Designing a minibinder against a Bacteroidota polysaccharide biosynthesis protein

The site on this polysaccharide biosynthesis protein from Bacteroidota is built largely from loops, and it mixes aromatic and aliphatic side chains with charges and exposed backbone. A small helical binder has to fit that uneven surface while paying for the water it displaces.

The target sequence is: MKIGIVFSGGGHYLEAMNACRTLVGQGQHSFFYVTYRQKHPPGGGARVHYVAHPKHGWAARRLWLLLINFVQSLAVYAKEKPDLIISTGADVTLSIMLITKLFGKKVVFIESGANVTQPSLTGRLIYRFADLFIIQWQELKTHYPRAIYGGPLL

The 88-residue starting binder is: SEEEMERKMKEFDELIKEGRAMIKYLREKRRRDGEGDGNGDPAINYIQLILENLAEDMKEDEDNISDEDLDIYVENGKALLKELKELQ

Computed backbone of the complex, before any changes:
């Protein structure tokens, strides 16, 4: 399969790498990454695609960056044609997940470990569309009854 | 109100600071109890990573944070600190 691993910066990147470590290490699939440009880019041998990060500035600028992110995510989808997207959140990954579902492909979403008792916005939006929704804390079952408890990813 | 949000932001910063201090304390305790150098405890290492992730996410959001988002950050910070105290 061709699998996109998509993430925000910092701990979201580490959560994605740890969650996918065995899957990548098996060497049975083709991988690519989607994230925003960062000081420390993702390592390894997989292709990296960069999309706009919609978190900085005023509300109008954020909405414009979300639109740019969506267009860029659509271009990434058309280029890679993935069978599966695995995301550890945040809002930088929302568009590629929605596009993947729009084209009838699979989405795995992993709610960040930072969301202990309160769901993320991205998690709430993607929950009903994700094919597999993983939580790291049992307390989130009250918000995500159909989620699979995956425990700590690290 | 702006004053209420500033108070909650300060509360969040104090939760993060307390969490970092608790992690340092727990690592010292593991070392004193003969459990290696204290840096190998996977539960402590996991919670440190997500504590720093929470702090980074708050900092990235602070220009556009709503009152509801701030409550979410504070509540998750409290939950992380509770988890750290349970590792004692």
């Amino acid at each position: 399969m061709k699998i996109g691993i998509v993430f925000s910066g910092g701990g979201h990147y580490l959560e994605a790498m740890n969650a996918c470590r065995t899957l990548v290490g098996q060497g049975q699939h083709s991988f690519f990454y989607v994230t925003y440009r960062q000081k420390h880019p993702p390592g390894g041998g997989a292709r990296v695609h960069y999309v706009a990060h919609p978190k900085h500035g005023w509300a109008a600028r954020r909405l414009w960056l979300l639109l740019i992110n969506f267009v860029q995510s659509l271009a990434v989808y058309a280029k890679e044609k993935p069978d599966l997207i695995i995301s550890t959140g945040a809002d930088v990954t929302l568009s590629i997940m929605l596009i993947t579902k729009l084209f009838g492909k699979k989405v795995v979403f992993i709610e960040s470990g930072a969301n202990v008792t309160q769901p993320s916005l991205t998690g709430r939006l993607i929950y009903r569309f994700a094919d597999l929704f993983i939580i790291q804390w049992q307390e989130l079952k009250t918000h995500y009854p159909r989620a699979i408890y995956g425990g700590p990813l690290l | 109100s702006e004053e209420e949000m500033e108070r909650k932001m300060k509360e969040f910063d104090e939760l993060i600071k307390e969490g970092r201090a608790m992690i340092k304390y727990l690592r010292e305790k593991r070392r004193r109890d003969g459990e290696g150098d204290g840096n190998g405890d996977p539960a402590i290492n996991y919670i440190q990573l997500i504590l720093e992730n929470l702090a980074e996410d708050m900092k990235e959001d602070e220009d556009n944070i709503s009152d509801e988002d701030l409550d979410i950050y504070v509540e998750n910070g409290k939950a992380l600190l509770k988890e750290l105290k349970e590792l004692q």

All structures and effects described here come from computation, and none was measured experimentally. Each variant makes one substitution in the baseline, the best binder so far. At first this is the starting design, which cannot be placed on the target with any certainty.

N53H, in the binder's second helix, leaves predicted binding about the same. The histidine is modelled against target Gly11, His12 and Ala114, with a hydrogen bond to Ser112, but these contacts bring no clear advantage, and Asn53 stays.

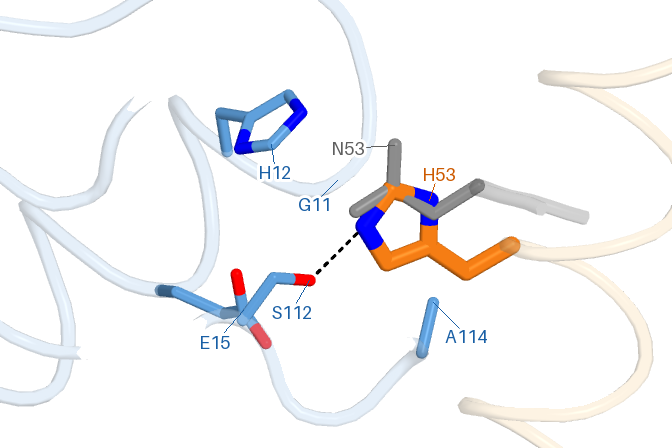
N53H is shown with the old side chain in gray, the new one in orange, and target Gly11, His12, Glu15, Ser112 and Ala114 in blue. In every panel, a dashed line is a polar contact in that particular model; the description keeps to bonds found in a majority of the models.

I47L, in the same helix, is predicted to stabilize the complex greatly. The binder now takes a defined position, with Leu47 against target Trp137. Leucine branches one carbon farther from the backbone than isoleucine, which may help it meet the indole ring and also suits a helix. This variant becomes the baseline.

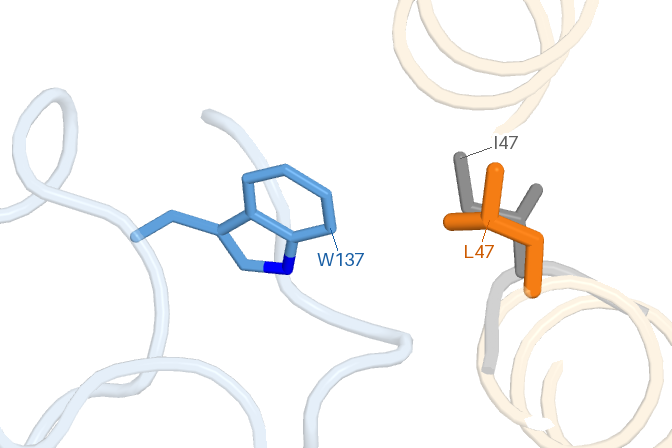
I47L is shown beside target Trp137.

With D69Q, in the third helix, predicted affinity is higher. Neither side chain keeps a contact with the target, so the effect appears indirect. Elsewhere, binder Glu56 gains a hydrogen bond to the backbone of target Gly11, binder Asp57 meets target His12, and binder Asn64 bonds to target Arg62. Gln69 is carried forward.

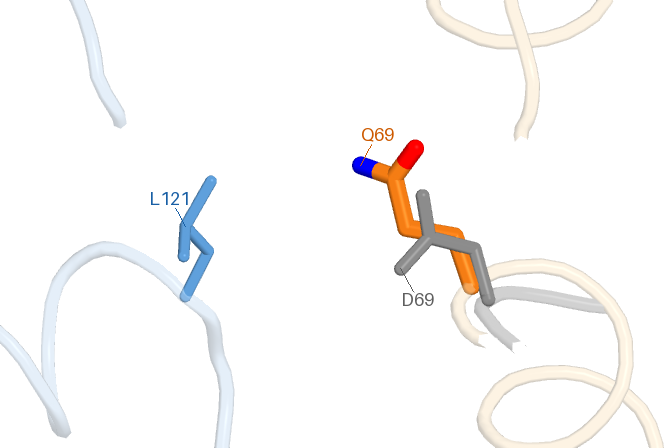
D69Q is shown with target Leu121.

L49N, in the second helix, is predicted to be harmful. Leu49 rests on target Leu14, whereas asparagine lies against target Leu154. Binder Tyr46 loses target Leu153, and the hydrogen bonds from binder Asn53 and Glu56 to target Glu15 and Gly11 disappear. New third-helix contacts with target Leu121 and Thr117 do not compensate. A nonpolar partner for Leu14 probably helps seat the second helix, and Leu49 is kept.

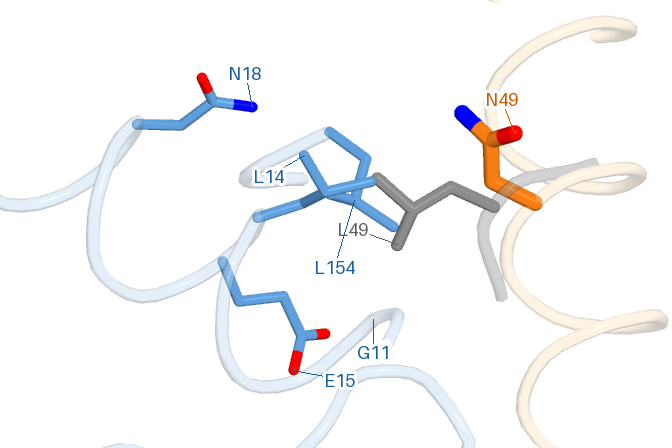
L49N is shown among target Gly11, Leu14, Glu15, Asn18 and Leu154.

Predicted binding is sharply reduced by L54V, farther along that helix. Valine touches target Ala114 just as leucine does, but the contacts of binder Tyr46, Asn53 and Glu56 with target Leu153, Glu15 and Gly11 are again lost, while others form with target Leu154 and Leu121. The shorter side chain may reach Ala114 only by shifting the helix. Leu54 remains.

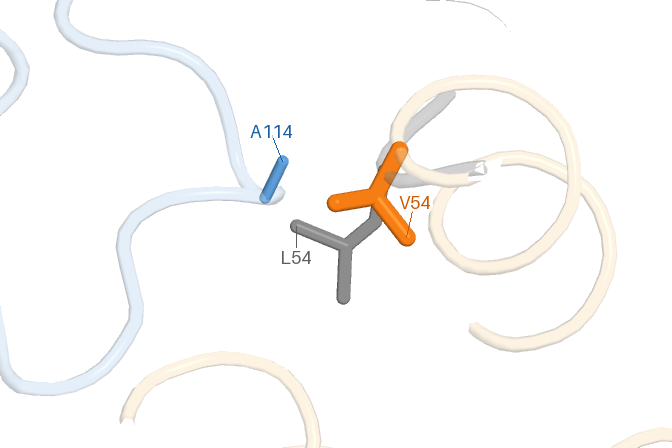
L54V is shown next to target Ala114.

I72W, in the third helix, is predicted to destabilize the complex severely. Ile72 sits against target Gln118, and with tryptophan the binder has no reliable placement. The indole is probably too bulky for the space beside this target loop, so isoleucine stays.

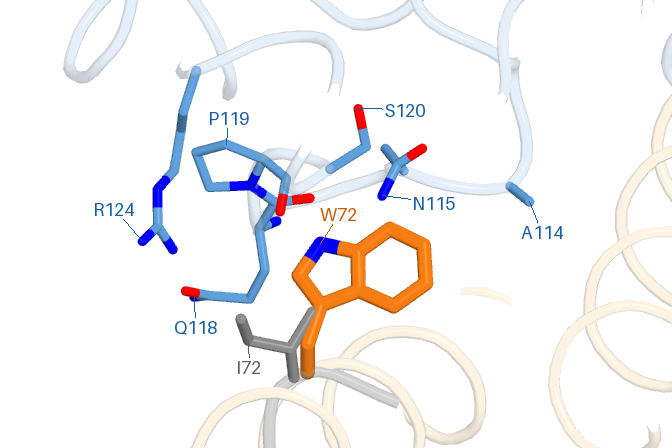
I72W is overlaid on the baseline pose, with target Ala114, Asn115, Gln118, Pro119 and Arg124.

E83T, later in the third helix, lowers predicted affinity. Glu83 lies against target Trp137 and close to the like charge of target Glu139. Threonine removes that apparent repulsion and still touches the tryptophan, yet binder Glu56 and Asn64 lose their hydrogen bonds to target Gly11 and Arg62. The local contacts do not explain the result, and the baseline stands.

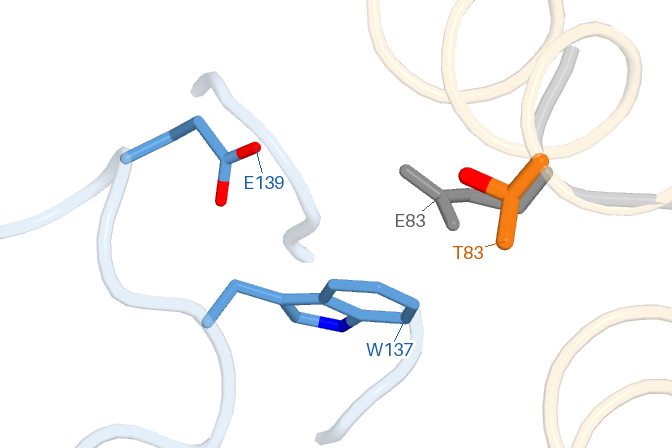
E83T is shown with target Trp137 and Glu139.

For L47V, predicted affinity is much lower. Valine loses leucine's contact with target Trp137, and neighbouring binder Tyr46 lets go of target Leu153, although binder Leu80 picks up target Val116. Valine and isoleucine both branch at the beta carbon and both fare poorly here, suggesting that leucine's shape matters beyond its hydrophobicity. Leu47 is retained.

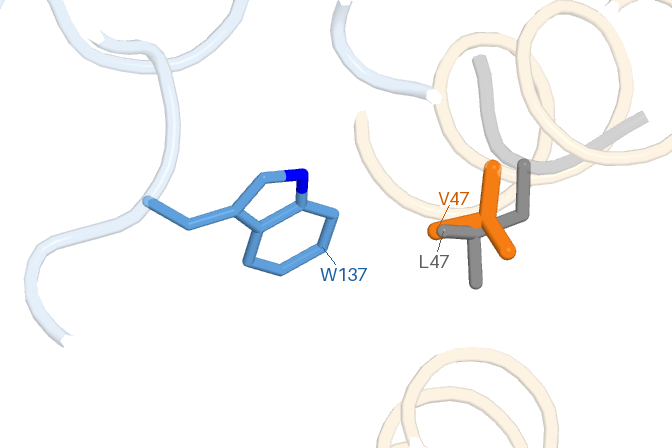
L47V is shown beside target Trp137.

E83Y is predicted to destabilize the complex. Tyrosine keeps the contact with target Trp137, adds Val116, and replaces the charge clash at Glu139 with a hydrogen bond. That looks attractive, so the contacts again fail to account for the outcome. Glu83 stays, perhaps favored for its effect on the binder's own helix.

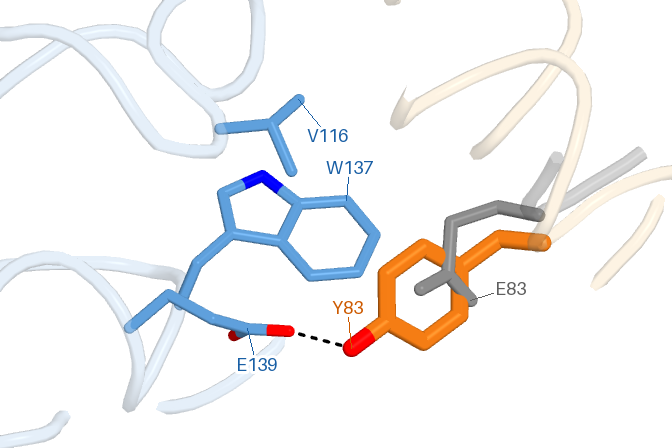
E83Y is shown with target Val116, Trp137 and Glu139.

E60Q, near the end of the second helix, reduces predicted binding. Glutamine preserves the hydrogen bonds to target Tyr36 and His53 and also leans on His53, but binder Glu56 and Asn64 lose their bonds to target Gly11 and Arg62. With target Lys55 nearby, a negative charge may suit this spot better than a neutral amide. Glu60 is kept.

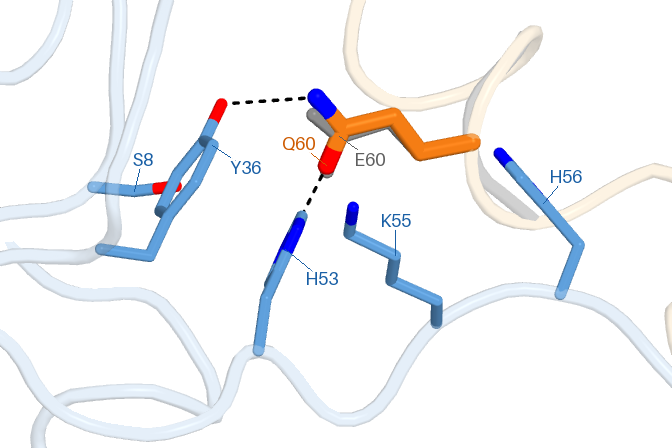
E60Q is shown among target Ser8, Tyr36, His53, Lys55 and His56.

L54R is predicted to be very harmful. Leucine covers target Ala114, whereas the arginine variant finds no convincing orientation. A methyl group offers nothing to offset burying a long, charged side chain. Together with valine, this suggests that both size and nonpolar character matter here, and leucine stays.

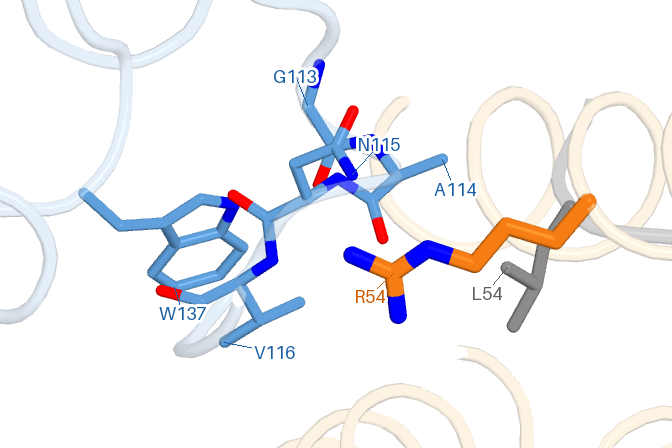
L54R is overlaid on the baseline pose, with target Gly113, Ala114, Asn115, Val116 and Trp137.

I50Q, in the second helix, improves predicted binding. Isoleucine simply rests against target Gly113 and Ala114. Glutamine still touches Gly113, and it hydrogen-bonds to the backbone of both residues and to target Glu15. Binder Leu80 also gains contact with target Val116. The amide probably satisfies polar groups that a hydrocarbon could only cover. Gln50 joins the baseline.

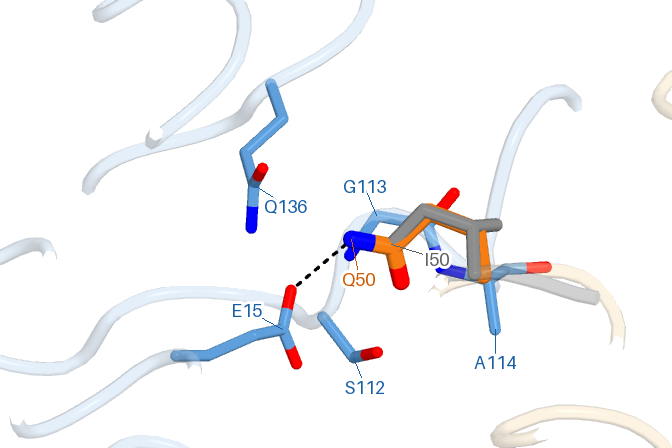
I50Q is shown among target Glu15, Ser112, Gly113, Ala114 and Gln136.

D63N, in the loop between the second and third helices, is predicted to be harmless, with no clear gain. Aspartate only grazes target His56 and Gly57, and asparagine makes no lasting contact. Binder Asp61 gains a contact with target Lys55, while binder Asn64 loses its bond to the backbone of target Gly57. The position seems peripheral, and Asp63 remains.

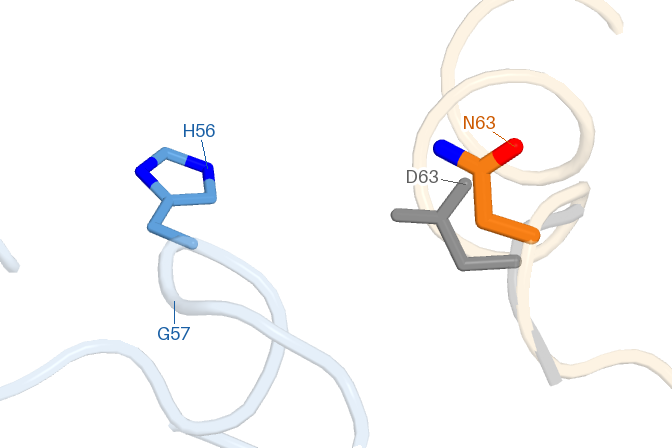
D63N is shown near target His56 and Gly57.

With Y46D, in the second helix, predicted affinity falls steeply. Tyr46 hydrogen-bonds to target Gln136 and nestles among Trp137, Pro152, Leu153 and Leu154. With aspartate, the binder can no longer be placed reliably. A short carboxylate presumably cannot cover this hydrophobic patch and is costly to bury there, so the substitution is dropped.

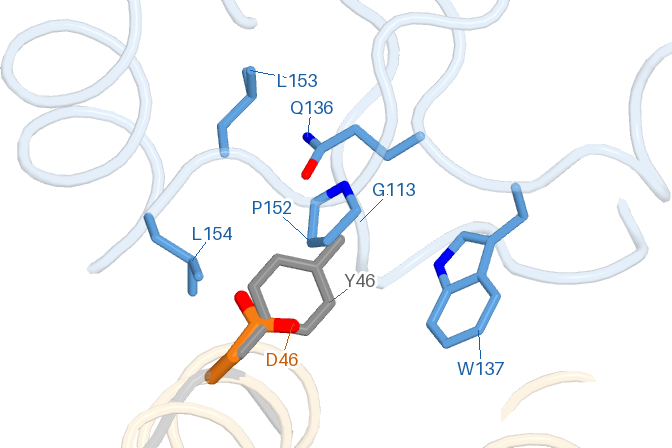
Y46D is overlaid on the baseline pose, with target Gln136, Trp137, Pro152, Leu153 and Leu154.

Y46L is predicted to destabilize the complex strongly. Leucine reaches target Pro152 and Leu154 but misses Gln136, Trp137 and Leu153. The disturbance spreads: binder Leu49 moves from target Leu14 to Leu154, and binder Gln50 and Asn53 lose their bonds to target Gly113 and Glu15, respectively. Hydrophobicity alone appears insufficient, and tyrosine stays.

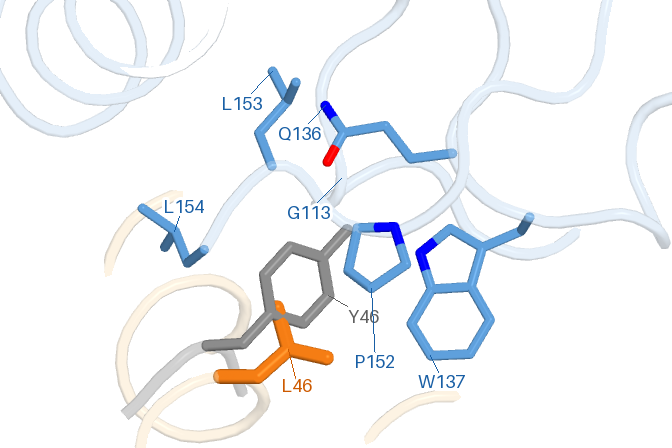
Y46L is shown among target Gln136, Trp137, Pro152, Leu153 and Leu154.

N76Y, in the third helix, greatly reduces predicted binding. Asn76 fits against target Asn115 and Gln118 and hydrogen-bonds to the backbone of Val116, Thr117 and Gln118. The tyrosine variant has no well-defined binding mode. A compact amide can both donate and accept hydrogen bonds at close range, where a large ring would probably push the loop away. Asn76 is retained.

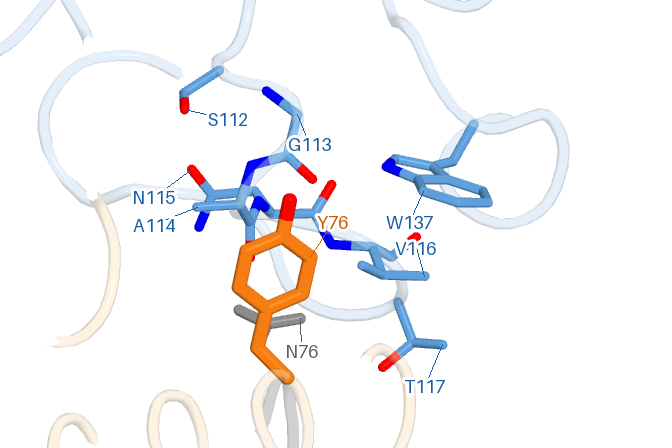
N76Y is overlaid on the baseline pose, with target Ser112 through Thr117 and Trp137.

Y46K gives a far lower predicted affinity. Of tyrosine's partners on the target, lysine keeps only Leu154. It has length but no flat face, and as with aspartate and leucine, the likely deficit is a ring that spans the patch and presents a hydroxyl to target Gln136. The baseline keeps Tyr46.

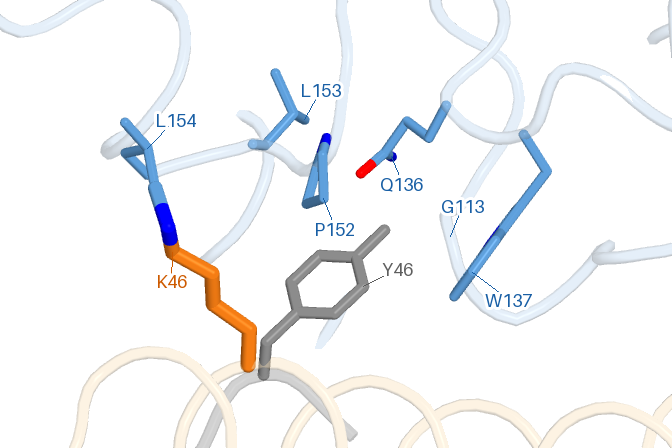
Y46K is shown among target Gln136, Trp137, Pro152, Leu153 and Leu154.

Predicted binding is essentially unchanged by A79G, in the third helix. The alanine methyl touches target Val116, which glycine only brushes. That small contact seems to contribute little, but removing it brings no benefit, so Ala79 stays.

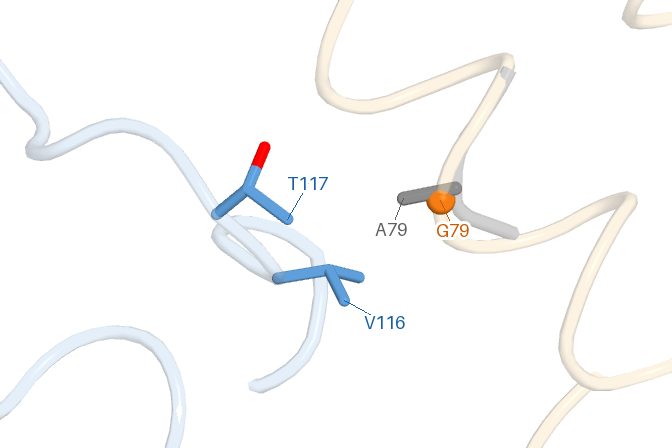
A79G is shown beside target Val116 and Thr117.

The best design overall combines I47L, I50Q and D69Q. Its interface is modelled with confidence, and its predicted binding is far better than that of the starting design.

Its sequence is: SEEEMERKMKEFDELIKEGRAMIKYLREKRRRDGEGDGNGDPAINYLQLQLENLAEDMKEDEDNISDEQLDIYVENGKALLKELKELQ

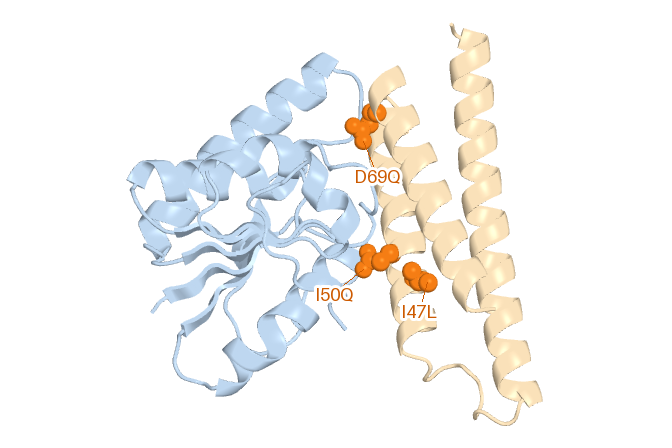
The whole final complex is shown with the target in pale blue, the binder in pale orange, and the side chains of binder Leu47, Gln50 and Gln69 as orange spheres.

For this target, the predictions favor closely fitted hydrophobic contacts along the binder's second helix: tyrosine at 46 for the patch around target Trp137 and Pro152 to Leu154, and leucines at 47, 49 and 54 for target Trp137, Leu14 and Ala114. Where the target exposes backbone, from Gly113 to Gln118, they favor amides, namely binder Gln50 and Asn76. They also prefer glutamate at binder positions 60 and 83 and glutamine at 69, although direct contacts explain these choices poorly. Binder positions 63 and 79 tolerate the small changes tried.

The predictions argue against beta-branched residues at binder positions 47 and 54, charges at 46 and 54, a small polar residue at 49, and large aromatic rings at 72 and 76. Even a hydrophobic replacement such as leucine is a poor stand-in for the binder's Tyr46.